Target, the SunI-like PH domain-containing sublancin immunity protein from Oceanobacillus: MFDVKVIKEEDKIVIKWQLQKIKIPISEIMDVTNDESYAGEDKTANRIGYPYGTTDRIHIKTIKSNYIIYTSIGSVKEKILAFIENQH

Starting antibody Fv: VH: QVQLVQSGAEVKKPGASVKVSCKASGYTFIDYNIHWVRQAPGQGLEWMGRINPEDGDTKYAPRLQDRVTMTRDTSTSTVYMELSSLRSEDTAVYYCARSTNYLDDGYFIFAYWGQGTTVTVSS VL: DVVMTQSPLSLPVTLGQPASISCKSSQSVSPNNIQNTLNWFQQRPGQSPRRLIYKISNRASGVPDRFSGSGSGTDFTLKISRVEAEDVGVYYCMQRLRGLYTFGQGTRLEIK

The site spans target residues I26 to V32, running from a helix into a strand, and a helical face from K77 to N86 with the tail Q87 and H88. Antibody residues are marked heavy or light and numbered sequentially along each chain. All structures and outcomes here are model predictions, so experiments might show something different. The parent sequence is the best design so far.

## Trial 1: light Q35H

Is light Q35H an improvement over the parent sequence?

Prediction: No, it is a large step backward. In CDR-L1, light Q35 hydrogen-bonds to target Q87 and the backbone of I26 and I29, and rests against I84. Histidine can also form hydrogen bonds, but the variant has no reliable pose to explain the drop.

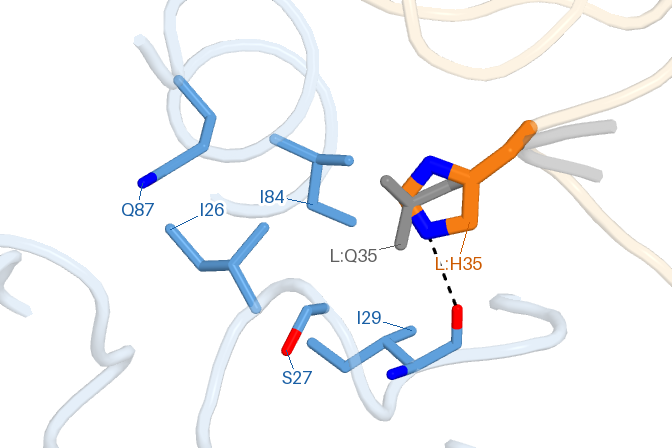
Light Q35H near target I26, I29, I84 and Q87, with the old side chain gray, the new one orange and target residues blue. In every panel, a dashed line is a polar contact in that particular model; the description keeps to bonds found in a majority of the models.

## Trial 2: light I34M/Q35L

What does light I34M/Q35L do to affinity?

Prediction: It lowers it sharply. Light I34 pairs backbone to backbone with target M30, beside the polar contacts of light Q35. The variant's placement is uncertain. Leucine cannot make glutamine's side-chain hydrogen bonds, which may matter, but either edit could be responsible.

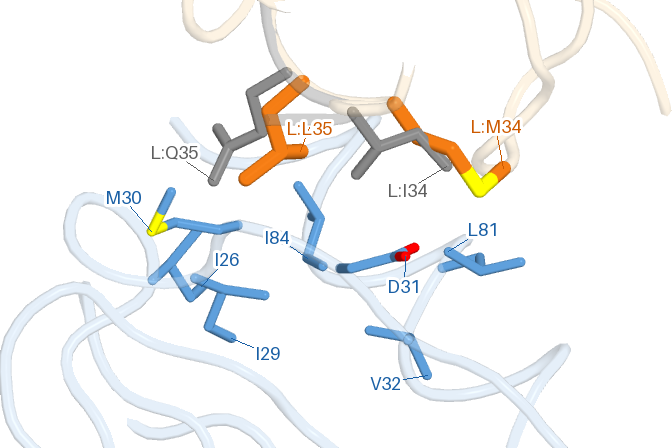
Light I34M/Q35L laid onto the parent pose, near target I26, I29, M30 and I84.

## Trial 3: heavy L103Y/light N32F

Does heavy L103Y/light N32F give the target a stronger partner?

Prediction: No, a far weaker one. Heavy L103 in CDR-H3 lies against target L81 and I84 and bonds to the L81 backbone, while light N32 grazes target M30, D31 and K61. Either aromatic ring might crowd the interface, though no dependable pose emerges to show this.

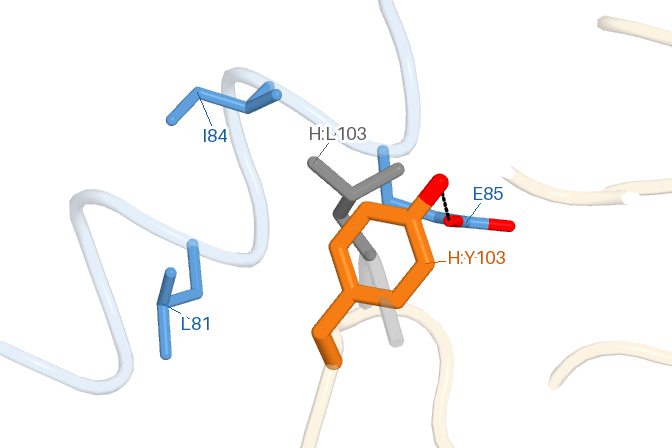
Heavy L103Y beside target L81, I84 and E85.

## Trial 4: heavy N101D

Compared with the parent sequence, does heavy N101D improve binding?

Prediction: No, binding declines steeply. Heavy N101 hydrogen-bonds through its backbone to target N86. Aspartate could keep that bond, yet the variant cannot be placed reliably. Its negative charge may be unwelcome near target E85.

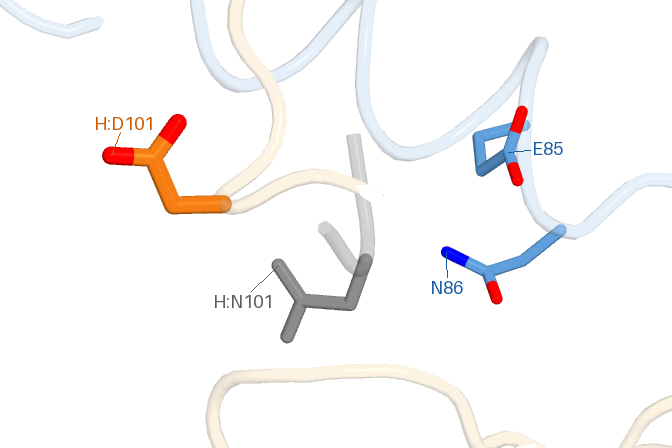
Heavy N101D laid onto the parent pose, near target E85 and N86.

## Trial 5: light N32G/R98H

Does light N32G/R98H make the antibody less effective at binding?

Prediction: No, more effective. Light G32 skims target M30, D31 and K61 just as the asparagine does. In CDR-L3, light R98 rests against target S27, which the shorter histidine only brushes. These contacts do not explain the gain, and neither edit can be credited alone. Both enter the parent sequence.

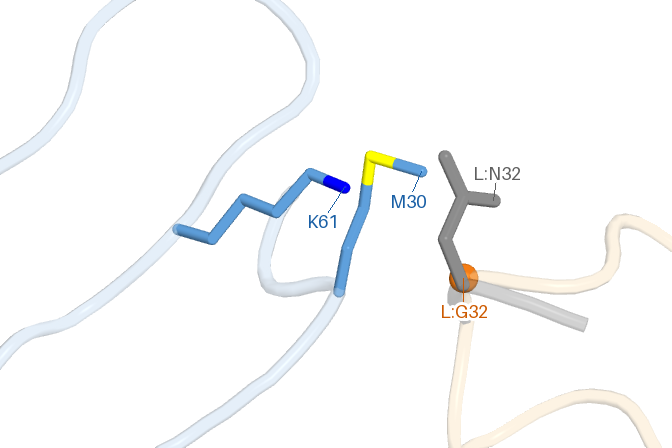
Light N32G near target M30 and K61.

## Trial 6: light N33V/Y101H

Is light N33V/Y101H an improvement over the parent sequence?

Prediction: No, it is a major setback. Light N33 sits against target M30, and light Y101 in CDR-L3 just reaches target E85. Branched valine might strain CDR-L1, or the tyrosine might be needed to support the interface, but without a trustworthy pose the cause stays open.

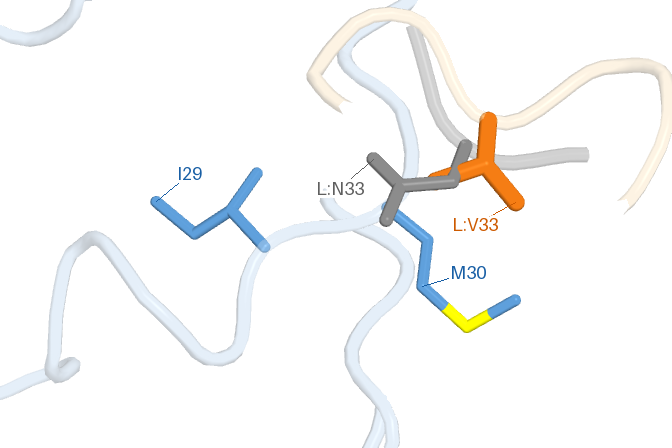
Light N33V beside target I29 and M30.

## Trial 7: light G32Q/I34W

What happens to affinity with light G32Q/I34W?

Prediction: It falls a long way. Light G32 has only glancing contacts, while light I34 bonds to the target M30 backbone and leans on D31. Both edits add bulk beside this strand and may disturb the pairing, although the variant's position is unresolved.

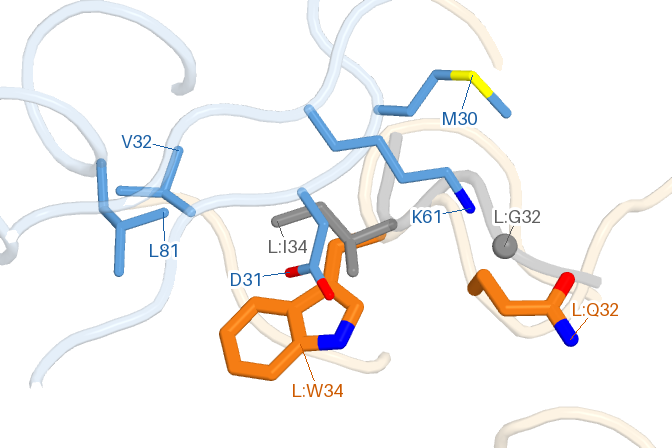
Light G32Q/I34W laid onto the parent pose, near target M30, D31, V32 and K61.

## Trial 8: heavy S99L

Does heavy S99L make a stronger partner for the target?

Prediction: Yes, a stronger one. At this CDR-H3 position, serine hardly reaches target E85, whereas leucine presses against it. Heavy N33 and heavy H35 also gain hydrogen bonds to E85. Enclosing the glutamate while giving it polar partners seems to outweigh the lost hydrogen bonds to target N86 and L81. The edit is carried forward.

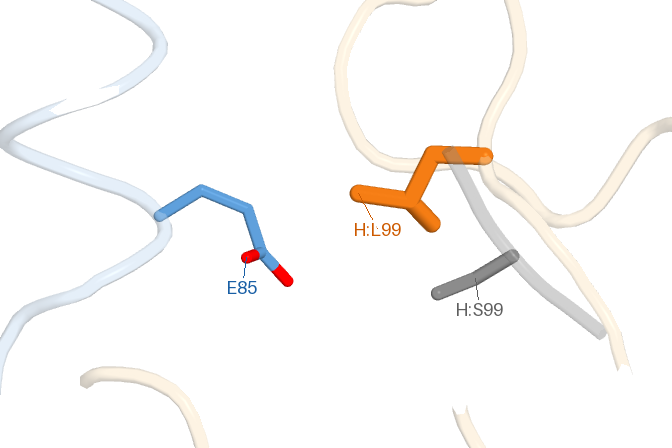
Heavy S99L beside target E85.

## Trial 9: heavy Y102N

Does the heavy Y102N version bind better than the parent sequence?

Prediction: No, binding declines. Heavy Y102 in CDR-H3 covers target E78, L81, A82 and E85, while asparagine only grazes L81. Neighbouring residues find new contacts, but heavy R50 loses its hold on target N86 and Q87. The broad ring probably suits this helical face better than a small amide.

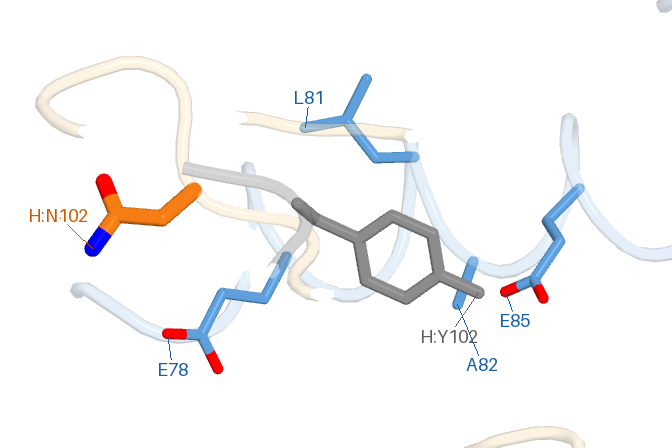
Heavy Y102N near target E78, L81, A82 and E85.

## Trial 10: light Q35H

Does light Q35H render the current parent sequence less effective at binding?

Prediction: No, more effective. Light Q35 now bonds only to the target I26 backbone. Histidine bonds to the backbone of both I26 and I29 and nestles against I26 and S27, though contacts with target Q87 and D31 are lost elsewhere. The edit is kept. Its reversal since trial 1 shows the importance of context: the intervening edits may have changed how CDR-L1 meets the target.

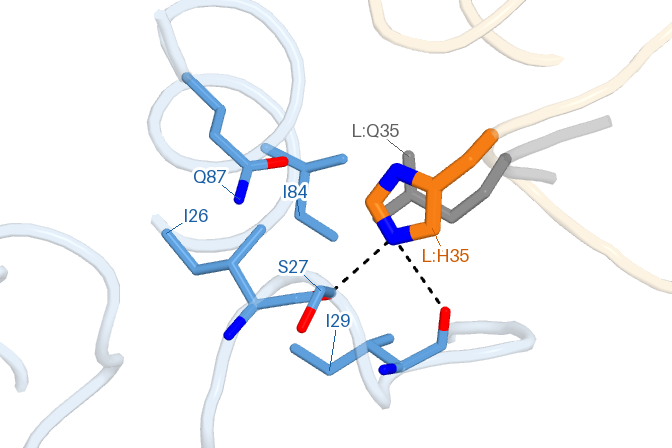
Light Q35H near target I26, S27 and I29.

## Trial 11: heavy R50L

Is heavy R50L a step forward for binding?

Prediction: No, a step backward. Heavy R50 in CDR-H2 hydrogen-bonds to the target N86 backbone, whereas leucine simply rests against E85 and N86. Heavy N52 also loses its contact with N86. New CDR-H1 contacts with target S75, E78 and K79 apparently cannot replace a hydrogen-bond donor at the helix end.

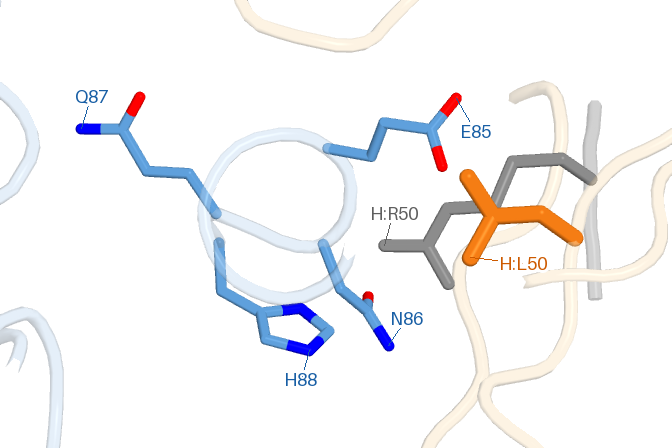
Heavy R50L near target E85, N86, Q87 and H88.

## Trial 12: light N33F

What does light N33F do to affinity?

Prediction: It lowers it. Phenylalanine lies against target M30, as asparagine does. Light Y101 gains a hydrogen bond to target E85, but light H35 loses its bond to the target I29 backbone, suggesting that the larger ring nudges CDR-L1 out of place.

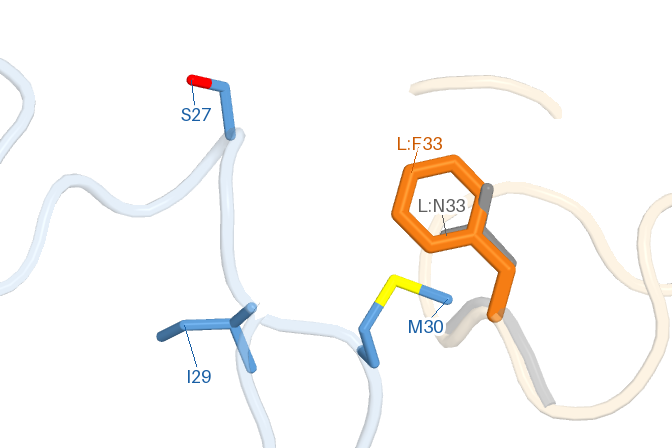
Light N33F beside target S27, I29 and M30.

## Trial 13: light I34R

Does light I34R give the target a stronger partner?

Prediction: No, a much weaker one. Light I34 bonds to the target M30 backbone and fits against the nonpolar M30 and I84. A long, charged arginine probably suits those neighbours poorly, and no convincing pose is found.

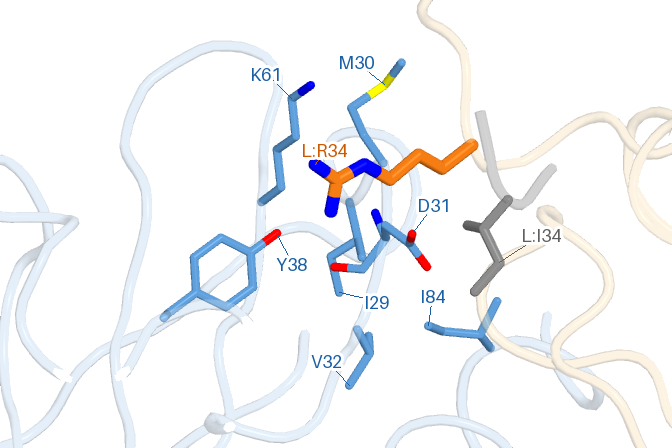
Light I34R laid onto the parent pose, near target M30, D31 and I84.

## Trial 14: light H35F

Compared with the parent sequence, does light H35F improve binding?

Prediction: No, binding declines greatly. Phenylalanine meets target I84 but cannot make histidine's hydrogen bonds to the I26 and I29 backbone. The pose shifts, drawing heavy L99 off target E85 and heavy Y102 off target L81. A ring without polar atoms seems insufficient here.

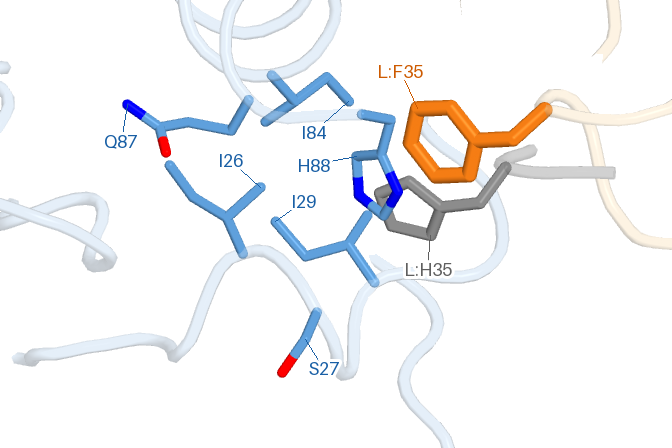
Light H35F near target I26, S27, I29 and I84.

## Trial 15: light R96I

Does light R96I leave the antibody less effective at binding?

Prediction: Yes, far less effective. Light R96 in CDR-L3 only brushes target I84 and E85, and isoleucine makes no lasting contact. Despite some gains elsewhere, heavy R50, heavy Y102 and light H35 lose contacts with target N86, L81 and S27, respectively. The arginine may brace the loops or offer favorable charge near E85.

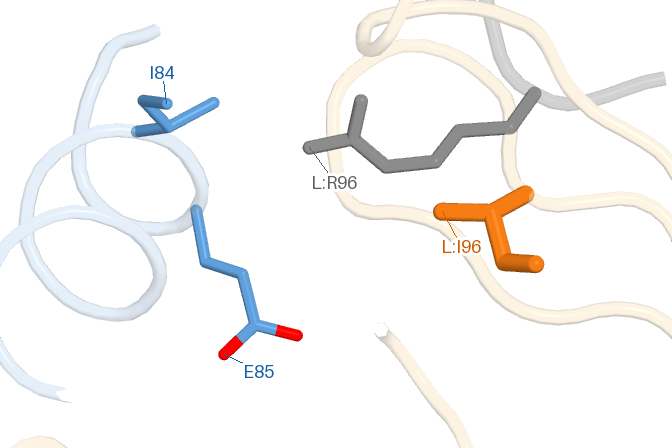
Light R96I near target I84 and E85.

## The resulting design

The best design combines heavy S99L with light N32G/Q35H/R98H and is predicted to bind far better than the start.

Final sequence: VH: QVQLVQSGAEVKKPGASVKVSCKASGYTFIDYNIHWVRQAPGQGLEWMGRINPEDGDTKYAPRLQDRVTMTRDTSTSTVYMELSSLRSEDTAVYYCARLTNYLDDGYFIFAYWGQGTTVTVSS VL: DVVMTQSPLSLPVTLGQPASISCKSSQSVSPGNIHNTLNWFQQRPGQSPRRLIYKISNRASGVPDRFSGSGSGTDFTLKISRVEAEDVGVYYCMQRLHGLYTFGQGTRLEIK

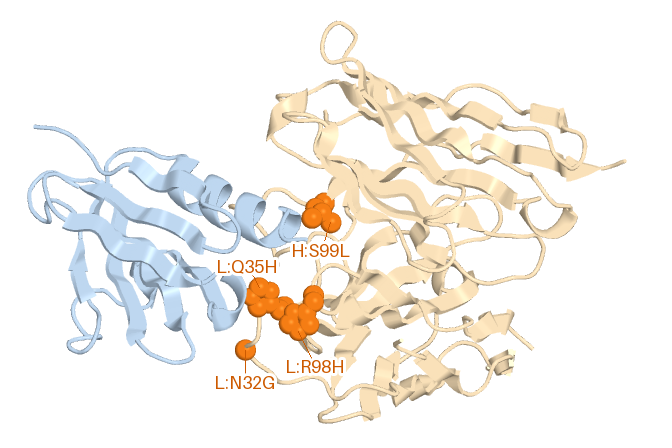
The whole final complex, with the target pale blue, the antibody pale orange and side chains that differ from the start as orange spheres.

Along the target's K77 to N86 helix, the predictions favor broad packing with polar support: tyrosine at heavy 102, leucine at heavy 99, hydrogen bonds from heavy N33 and heavy H35 to target E85, and arginine at heavy 50 for the target N86 backbone. Along target I26 to M30, they favor nonpolar isoleucine at light 34 and a hydrogen-bonding side chain at light 35, where histidine wins only with the other retained edits present.

The predictions argue against phenylalanine at light 33 or 35, arginine at light 34, negative charge at heavy 101 and a small amide at heavy 102. They also favor keeping light R96, however slight its direct contacts look.